Student: The target is the antigenic cell wall galactomannoprotein of Venturia inaequalis.

Target sequence: MRFSIFASLALVGTSLAAPSSSLQKRQEISNVDFVLDGYKGILKNSEQLITKITSMKSGDDVAAVLKEMSTLTADSTKITEKMIADINKTPGKMTVAAAFSVAKPSGDVAISTVTIIDDLVLKKDLFVKANVHTIVLEDLNKLYEESSKFVTAAKSKIPDQFVAAASPRFQQLLDSLKKGIDAFKV

Starting minibinder: QELTKKEKMRENMKEFLEMLKEDIRWLKKKLEEAEKNGGDSEKAEEYREQIKEHIKLYKETKEELKEMEQ

Here is the predicted structure of the unmutated complex.
């Protein structure tokens, strides 16, 4: 008999769902649309930001890019804060099926963040010459703080057998943001 | 519809398997770094356990996916 992450799927709709005093706080989360919708919004913002950063050619582009970056960072922060709040008030842990459905989108967010940071670092001198690199640093610190809070909240809702698989992706996200912060501390 | 949901579940599981392979590759690199840089034995042990858990999860997911095949 092998140990299986799918054992909980086999028990869905069985008498094992019988109530106990602690079951109300350990109900399973099968609807994760609020997380998927949040990731979709963040990915849309990331795509717009990547396009804007990669199109920078000179210092003439800096002010417009900075304004859009700060706007999209604020919007992504707001989305993240809403996801954290919704996660924290939703009792239980994700079902295995729900966990599978969020795995790729969460990885896409991590990869898009790595891309944004790498692109920002490539353009760092333009921000420094314009003397606005501290504004970029403030945005990155805010994203790091919010991402750290999100990682904590998300780990509390991921089925235990998936936490180890999710941890490298969370670390990739946080390490990338820290790399950007360190680069912009000039 | 139910067939669309089953197909989506299978797609999600396949993408999850690819994610686990990438994670194992990344973890092996982190383990090599931990062993090389003065032998941080606590970090190295953490990475070994994570690799073991990823391999176990990969095998279990792959077996379940085979049982779902048509």

Every structure and binding outcome here comes from computer prediction rather than measurement.

My first claim is that the p.Glu15Trp + p.Glu22Asp variant is a better predicted binder than the starting design. Agree or disagree?

Tutor: Disagree; it is predicted to bind worse. On the binder's first helix, Glu15 lies against target Lys104, while Glu22 only grazes target Arg169. Tryptophan puts a bulky, uncharged ring beside the lysine, and aspartate has less reach toward the arginine. Either could matter, but the variant has no reliable placement from which to judge. The starting sequence remains our working design.

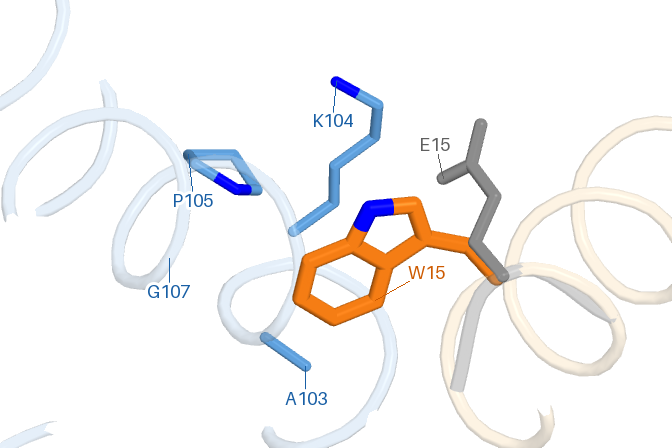
Binder p.Glu15Trp is overlaid on the earlier pose near target Lys104, with the old side chain gray, the new one orange and target residues blue. In every panel, a dashed line is a polar contact in that particular model; the description keeps to bonds found in a majority of the models.

Student: Is p.Met13Lys + p.Glu53Asp expected to make the binder stickier?

Tutor: No, less sticky in the prediction. Binder Met13 rests on target Phe6 and Phe100, and Glu53, on the second helix, meets target Ala164. The new contacts are uncertain, but a charged lysine would plausibly suit those aromatic rings poorly.

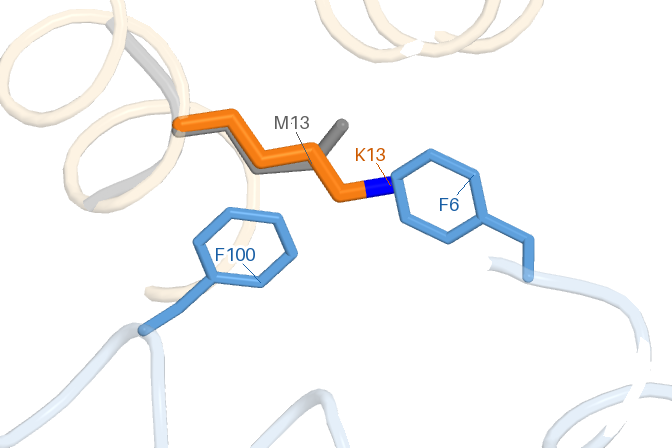
Binder p.Met13Lys is overlaid on the earlier pose beside target Phe6 and Phe100.

Student: How does p.Phe16Ser + p.Glu64Ser alter the interaction?

Tutor: The predicted interaction is greatly diminished. Binder Phe16 sits among target Phe100, Ala103, Phe162 and Ala165, while Glu64 touches target Phe6. No dependable arrangement emerges for the variant. Small, polar serine probably leaves the greasy space around position 16 unfilled, though the other substitution may contribute.

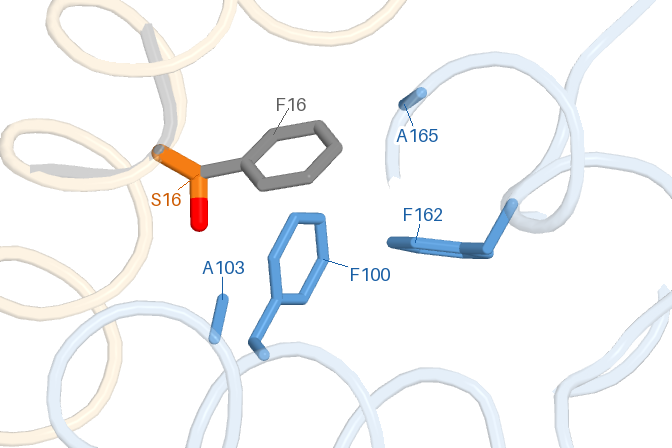
Binder p.Phe16Ser is overlaid on the earlier pose among target Phe100, Ala103, Phe162 and Ala165.

Student: p.Asn12Glu + p.Met19Gln would impair predicted recognition of the target. True?

Tutor: True, recognition is expected to suffer. Binder Asn12 lies on target Phe100 and Ser101, and Met19 on target Ala103 and Arg169. One substitution adds charge near a ring and the other makes a nonpolar side chain polar. With the variant's position unresolved, neither can be singled out.

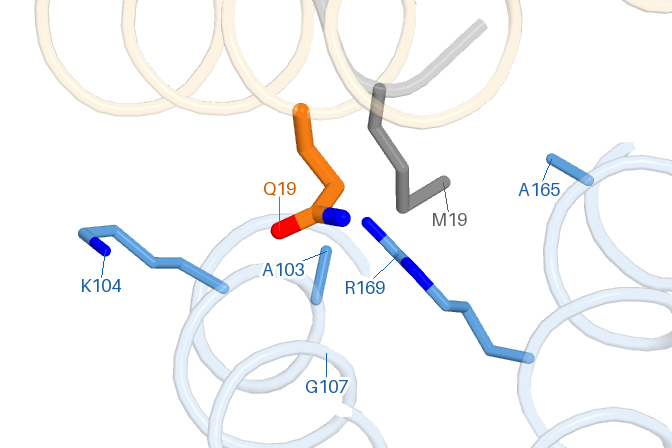
Binder p.Met19Gln is shown near target Ala103, Lys104 and Arg169.

Student: Would p.Met19Gln + p.Leu20Phe be expected to raise or lower binding?

Tutor: It is predicted to lower it sharply. Besides changing Met19 again, this enlarges binder Leu20, which just brushes target Ala165. A rigid ring might crowd the space between the binder's helices and the target, but there is no trustworthy model to confirm that.

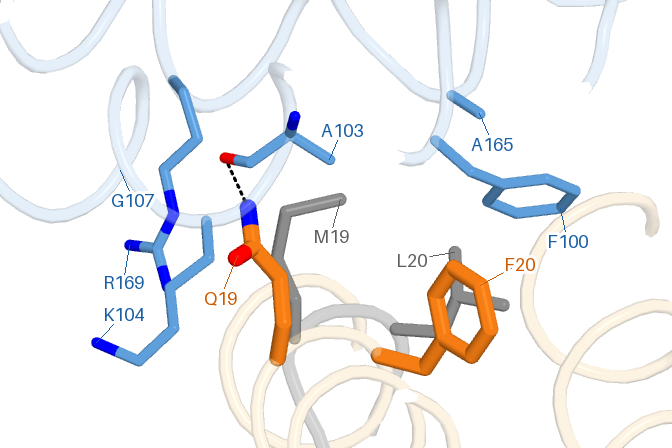
Binder p.Met19Gln and p.Leu20Phe are shown near target Phe100, Ala103, Ala165 and Arg169.

Student: I claim that p.Glu53Pro + p.Glu60Arg beats the working design. Agree?

Tutor: Disagree; its computed binding is worse. Binder Glu53 touches target Ala164, and Glu60 skims the target stretch from Phe3 to Phe6. Where the replacements settle is unclear. Proline lacks the backbone hydrogen that a helix relies on, so it may distort the second helix, while arginine reverses the charge at 60.

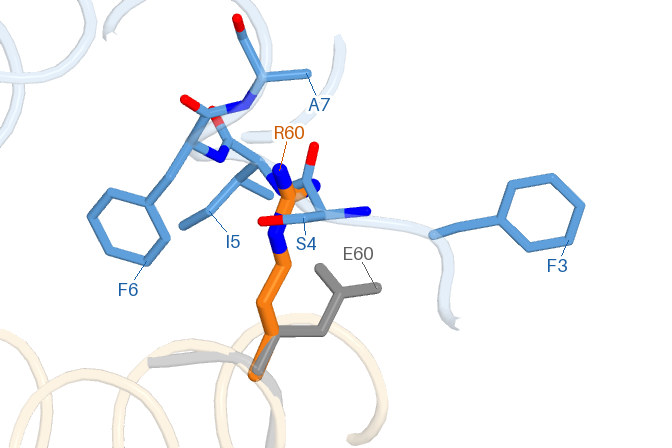
Binder p.Glu60Arg is overlaid on the earlier pose beside target Phe3, Ser4, Ile5 and Phe6.

Student: Is the binder predicted to be stickier with p.Leu57Ile + p.Glu64Tyr?

Tutor: No, it is modelled as less sticky. Binder Leu57 nestles against target Ile5 and Ala165, and Glu64 against target Phe6. Isoleucine is just as greasy as leucine but branches nearer the backbone, so shape may matter. Tyrosine also adds bulk, and the complex is too uncertain to separate the effects.

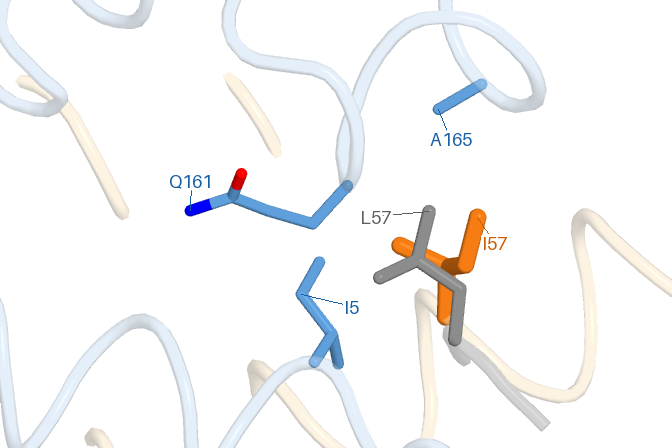
Binder p.Leu57Ile is shown with target Ile5, Gln161 and Ala165.

Student: What does p.His54Asn + p.Leu57Phe do to the interaction?

Tutor: The predicted interaction is greatly enhanced. Binder His54 rests on target Ala165 and Pro168, whereas Asn54 hydrogen-bonds to the backbone of target Ala164. Phe57 keeps leucine's contacts with target Ile5 and Ala165 and also reaches Gln161 and Phe162. Elsewhere, binder Leu20 settles onto target Ala165, and binder Asp23 gains a hydrogen bond to target Gln172.

A ring that fills more of the nonpolar surface, next to a compact polar anchor, plausibly seats the helices better, though I cannot divide the credit. Both substitutions enter the working design.

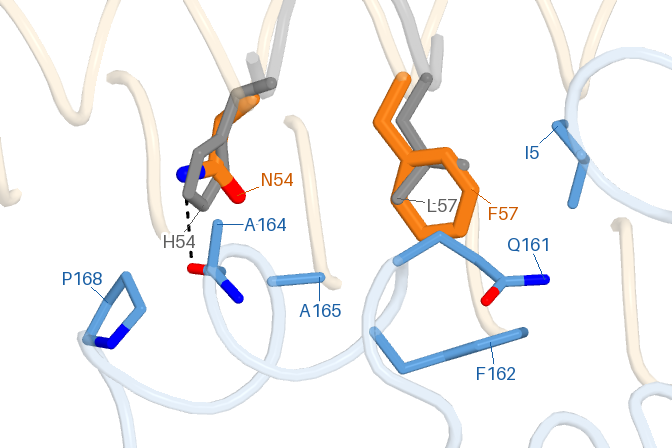
Binder p.Leu57Phe and p.His54Asn are shown with target Ile5, Gln161, Phe162, Ala164, Ala165 and Pro168.

Student: On that new background, p.Asp23Arg + p.Phe57Tyr would impair modelled recognition. True?

Tutor: True, and severely, by prediction. Binder Asp23 touches target Pro168, forms a salt bridge with Arg169 and hydrogen-bonds to Gln172. Arginine there would face another positive charge, a likely source of repulsion. Tyrosine also adds a hydroxyl to the ring at 57, and the variant finds no convincing placement.

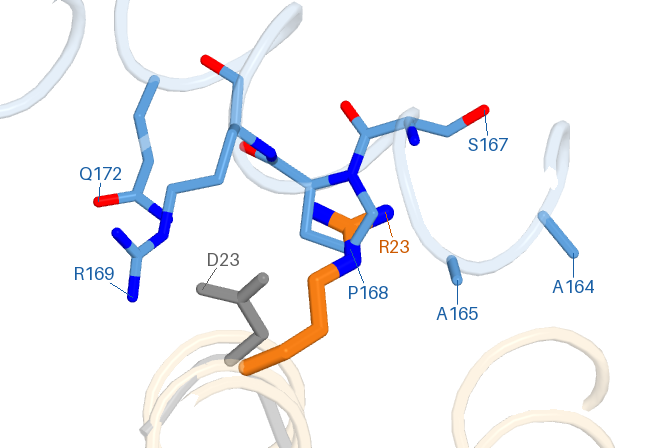
Binder p.Asp23Arg is overlaid on the earlier pose near target Pro168, Arg169 and Gln172.

Student: Is p.Glu15Asp + p.Glu67Ala predicted to raise or lower binding?

Tutor: Neither; predicted binding stays about level. Binder Asp15 meets target Lys104 as glutamate does, keeping the negative charge. Binder Glu67 forms a salt bridge with target Arg2 in the starting design, but has no lasting contact in the working design, and neither does alanine. We keep the working design.

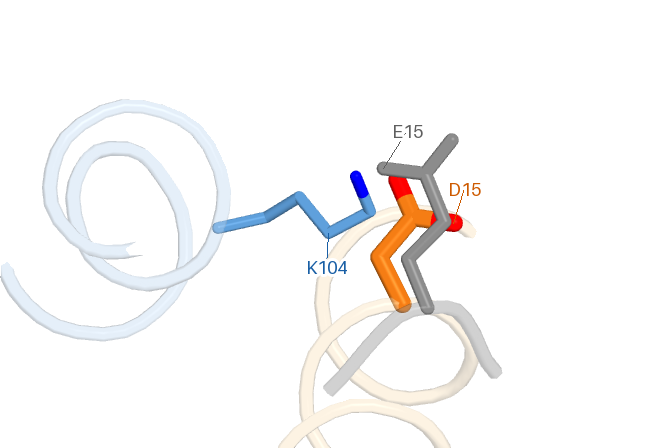
Binder p.Glu15Asp is shown beside target Lys104.

Student: My next claim is that p.Asp23Glu + p.Glu60Leu is computed to bind better. Agree or disagree?

Tutor: Disagree; it is predicted to bind far worse, and its contacts cannot be read reliably. Glutamate keeps the charge of binder Asp23, but its extra length may spoil the fit to target Arg169 and Gln172. Binder Glu60, which lies on target Ile5, changes too, so that remains an inference.

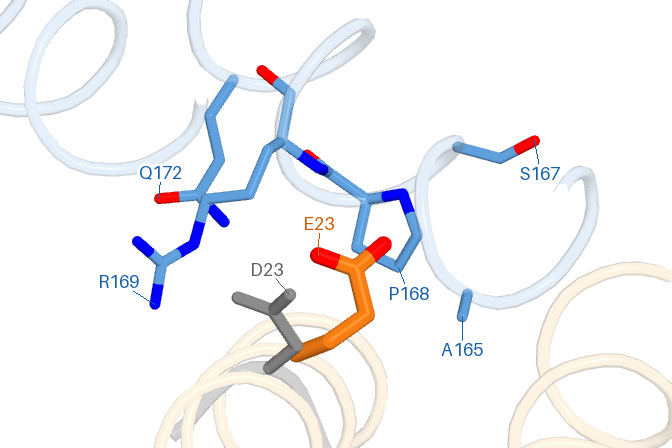
Binder p.Asp23Glu is overlaid on the earlier pose near target Pro168, Arg169 and Gln172.

Student: Is p.Trp26Phe + p.Phe57Tyr expected to make it stickier?

Tutor: No, much less sticky in the model. Binder Phe26 still meets tryptophan's partners, target Pro168, Gln171 and Gln172, with a smaller ring. Tyr57 keeps target Ile5 and Ala165, trades Phe162 for Ala164, and hydrogen-bonds to the backbone of Gln161.

Binder Phe16 gains target Ile5, but the salt bridge from binder Glu22 to target Arg169 disappears. So do binder Asp23's bond to target Gln172 and binder Thr61's contact with target Phe100. This suggests that the binder shifts as a whole.

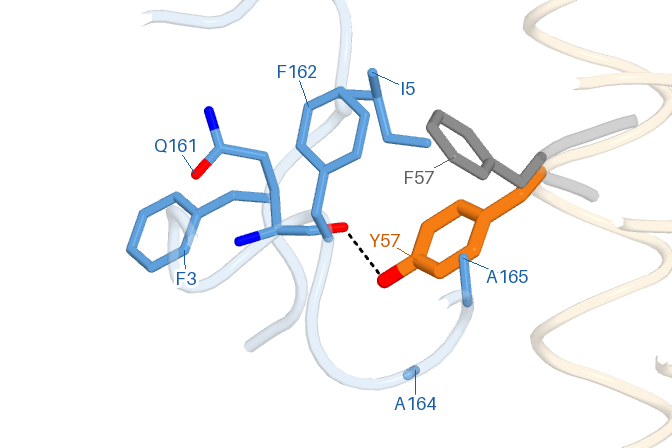
Binder p.Phe57Tyr is shown with target Ile5, Gln161, Phe162, Ala164 and Ala165.

Student: How is the interaction affected by p.Glu60Tyr + p.Thr61Leu?

Tutor: It is essentially unaltered in the prediction. Binder Tyr60 keeps the contact with target Ile5, adds Ser4, and hydrogen-bonds to the backbone of Phe3 and Ile5. Leu61 touches target Phe100 as threonine does. The extra bonds bring no clear gain, and the contacts do not reveal why.

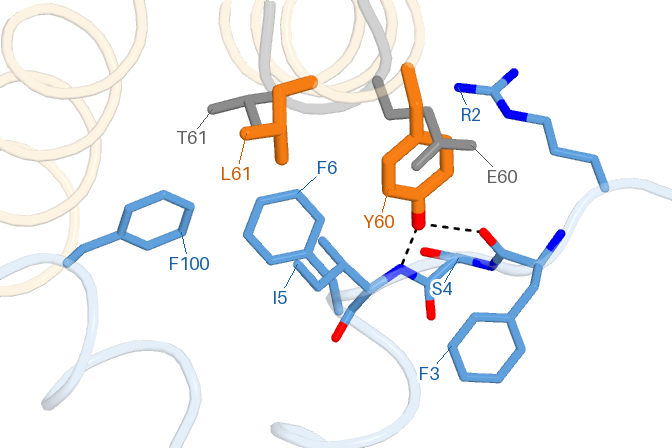
Binder p.Glu60Tyr and p.Thr61Leu are shown with target Phe3, Ser4, Ile5 and Phe100.

Student: p.Met19Gln + p.Phe57Tyr would impair computed recognition. True?

Tutor: Not true; predicted recognition stays steady. Binder Gln19 keeps target Arg169 but loses Ala103. Tyr57 again leaves target Phe162 and bonds to the Gln161 backbone. Gains around target Phe3, Ser4 and Ile5 may offset losses at Ala164, Ala165 and Pro168.

Both substitutions appear in earlier, poorer variants, so those setbacks may depend on their partners or the background.

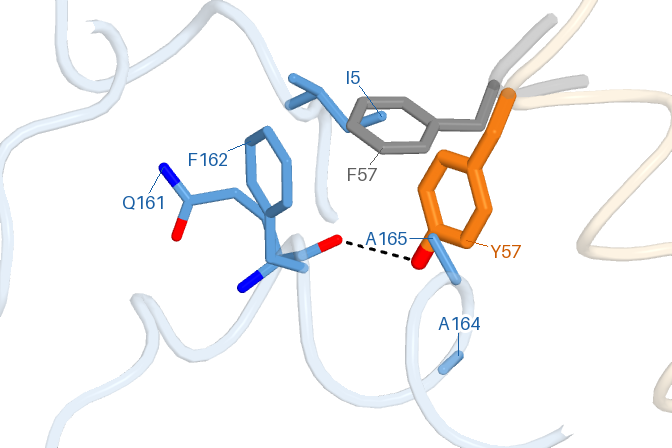
Binder p.Phe57Tyr is shown near target Ile5, Gln161, Phe162 and Ala165.

Student: Would p.Phe57Tyr + p.Glu67Asp be expected to raise or lower binding?

Tutor: Neither; it is predicted to leave binding about unchanged. Binder position 67 has no persistent target contact with either acid. Tyr57 touches target Ile5, Ala164 and Ala165, this time without the hydrogen bond. Tyrosine therefore seems tolerated but unhelpful, which points to p.Asp23Arg and p.Trp26Phe as the likelier causes of the steep predicted drops in their pairs.

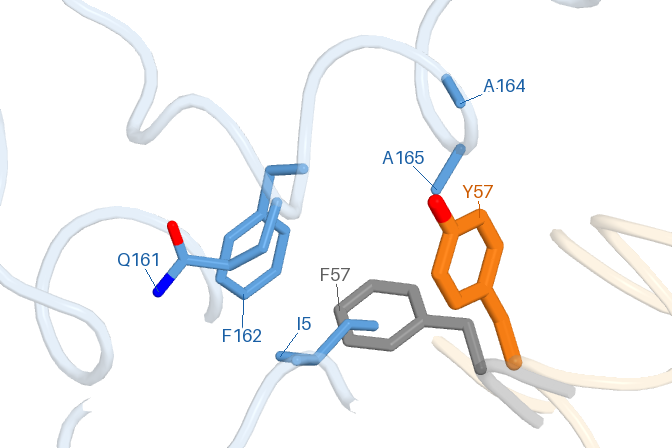
Binder p.Phe57Tyr is shown among target Ile5, Phe162, Ala164 and Ala165.

Student: I claim that p.Asn12His + p.Glu22Gln is the better predicted binder. Agree?

Tutor: Disagree; it is computed to be about equal. Binder His12 lies on target Phe100 and Ser101, just like asparagine. Neutral Gln22 gives up the salt bridge and only grazes target Arg169. That bridge may be dispensable, perhaps because binder Asp23 also pairs with the arginine.

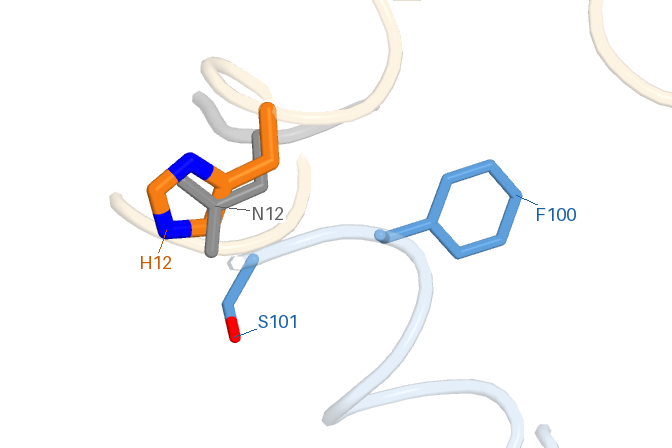
Binder p.Asn12His is shown beside target Phe100 and Ser101.

Student: Does p.Glu22Ala + p.Glu53Ile add stickiness in the prediction?

Tutor: No, it is predicted to be about equally sticky. Binder Ala22 also forgoes the bridge to target Arg169, while Ile53 keeps the contact with target Ala164. Binder Gln50 gains a hydrogen bond to that alanine's backbone, but binder Phe16 and Met19 slip off target Ala103. Neither glutamate appears essential.

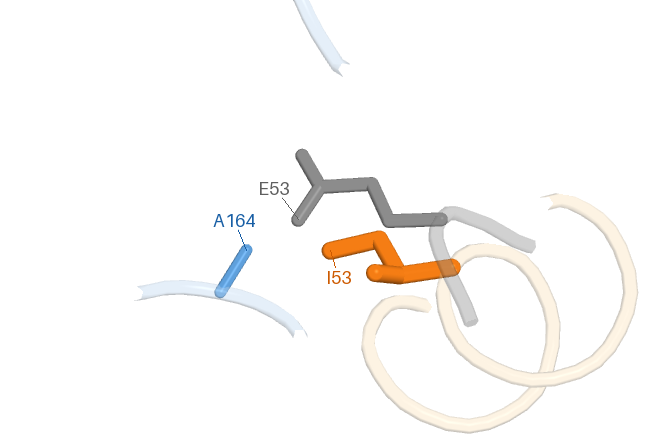
Binder p.Glu53Ile is shown beside target Ala164.

Student: How does p.Met9Leu + p.Thr61Val alter the interaction?

Tutor: The modelled interaction is enhanced. In the working design, binder Met9 touches target Phe6, Ala97 and Phe100. Leucine keeps the latter two and exchanges Phe6 for the target's own Leu9 and Val12. Binder Val61 retains threonine's contact with target Phe100 and picks up Phe6.

Valine resembles threonine with a methyl in place of the hydroxyl, which should suit these oily neighbours. Leucine at 61 gives no clear gain in its own pairing, so shape may matter, or the benefit may come from position 9. Both substitutions are kept.

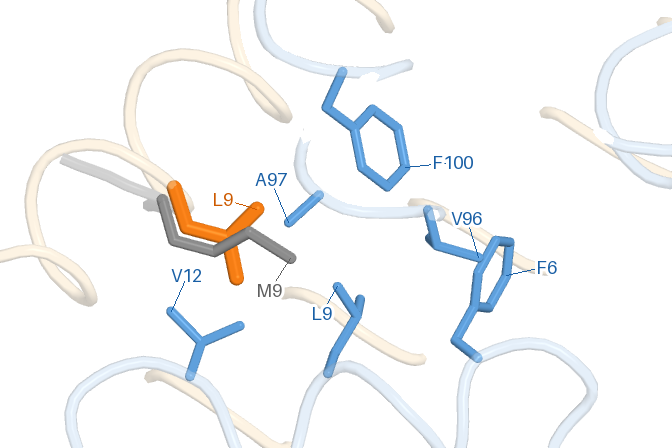
Binder p.Met9Leu is shown with target Phe6, Leu9, Val12, Ala97 and Phe100.

Student: Which design comes out best, and what does this target want?

Tutor: The best carries p.Met9Leu + p.His54Asn + p.Leu57Phe + p.Thr61Val. It is predicted to bind far better than the starting design, with a confidently modelled interface.

Final sequence: QELTKKEKLRENMKEFLEMLKEDIRWLKKKLEEAEKNGGDSEKAEEYREQIKENIKFYKEVKEELKEMEQ

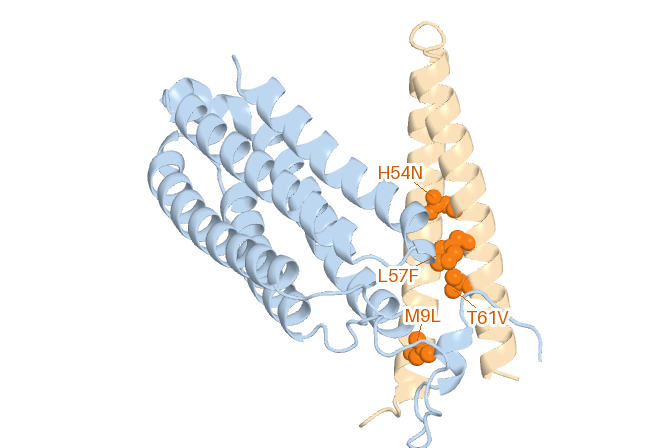
The final complex shows the target in pale blue and the binder in pale orange, with side chains that differ from the start as orange spheres.

Tutor: The predictions favor nonpolar side chains over the target surface formed by Phe6, Leu9, Phe100, Phe162 and Ala165. The binder supplies aromatic rings at 16 and 57, surrounded by Leu9, Met13, Leu20 and Val61.

Beside that patch, they favor short, well-placed polar groups: binder Asn54 for the backbone of target Ala164, and binder Asp23 for target Arg169 and Gln172. Binder Trp26 provides a broad ring over target Pro168, Gln171 and Gln172. Binder positions 12, 15, 22, 53, 60 and 67 accept some replacements without predicted gain.

Since the substitutions all come in pairs, the cautions are inferences. The predictions argue against charge at binder position 13, a small polar residue at 16, a ring at 20, a longer or positive side chain at 23, a smaller ring at 26, and proline within the second helix.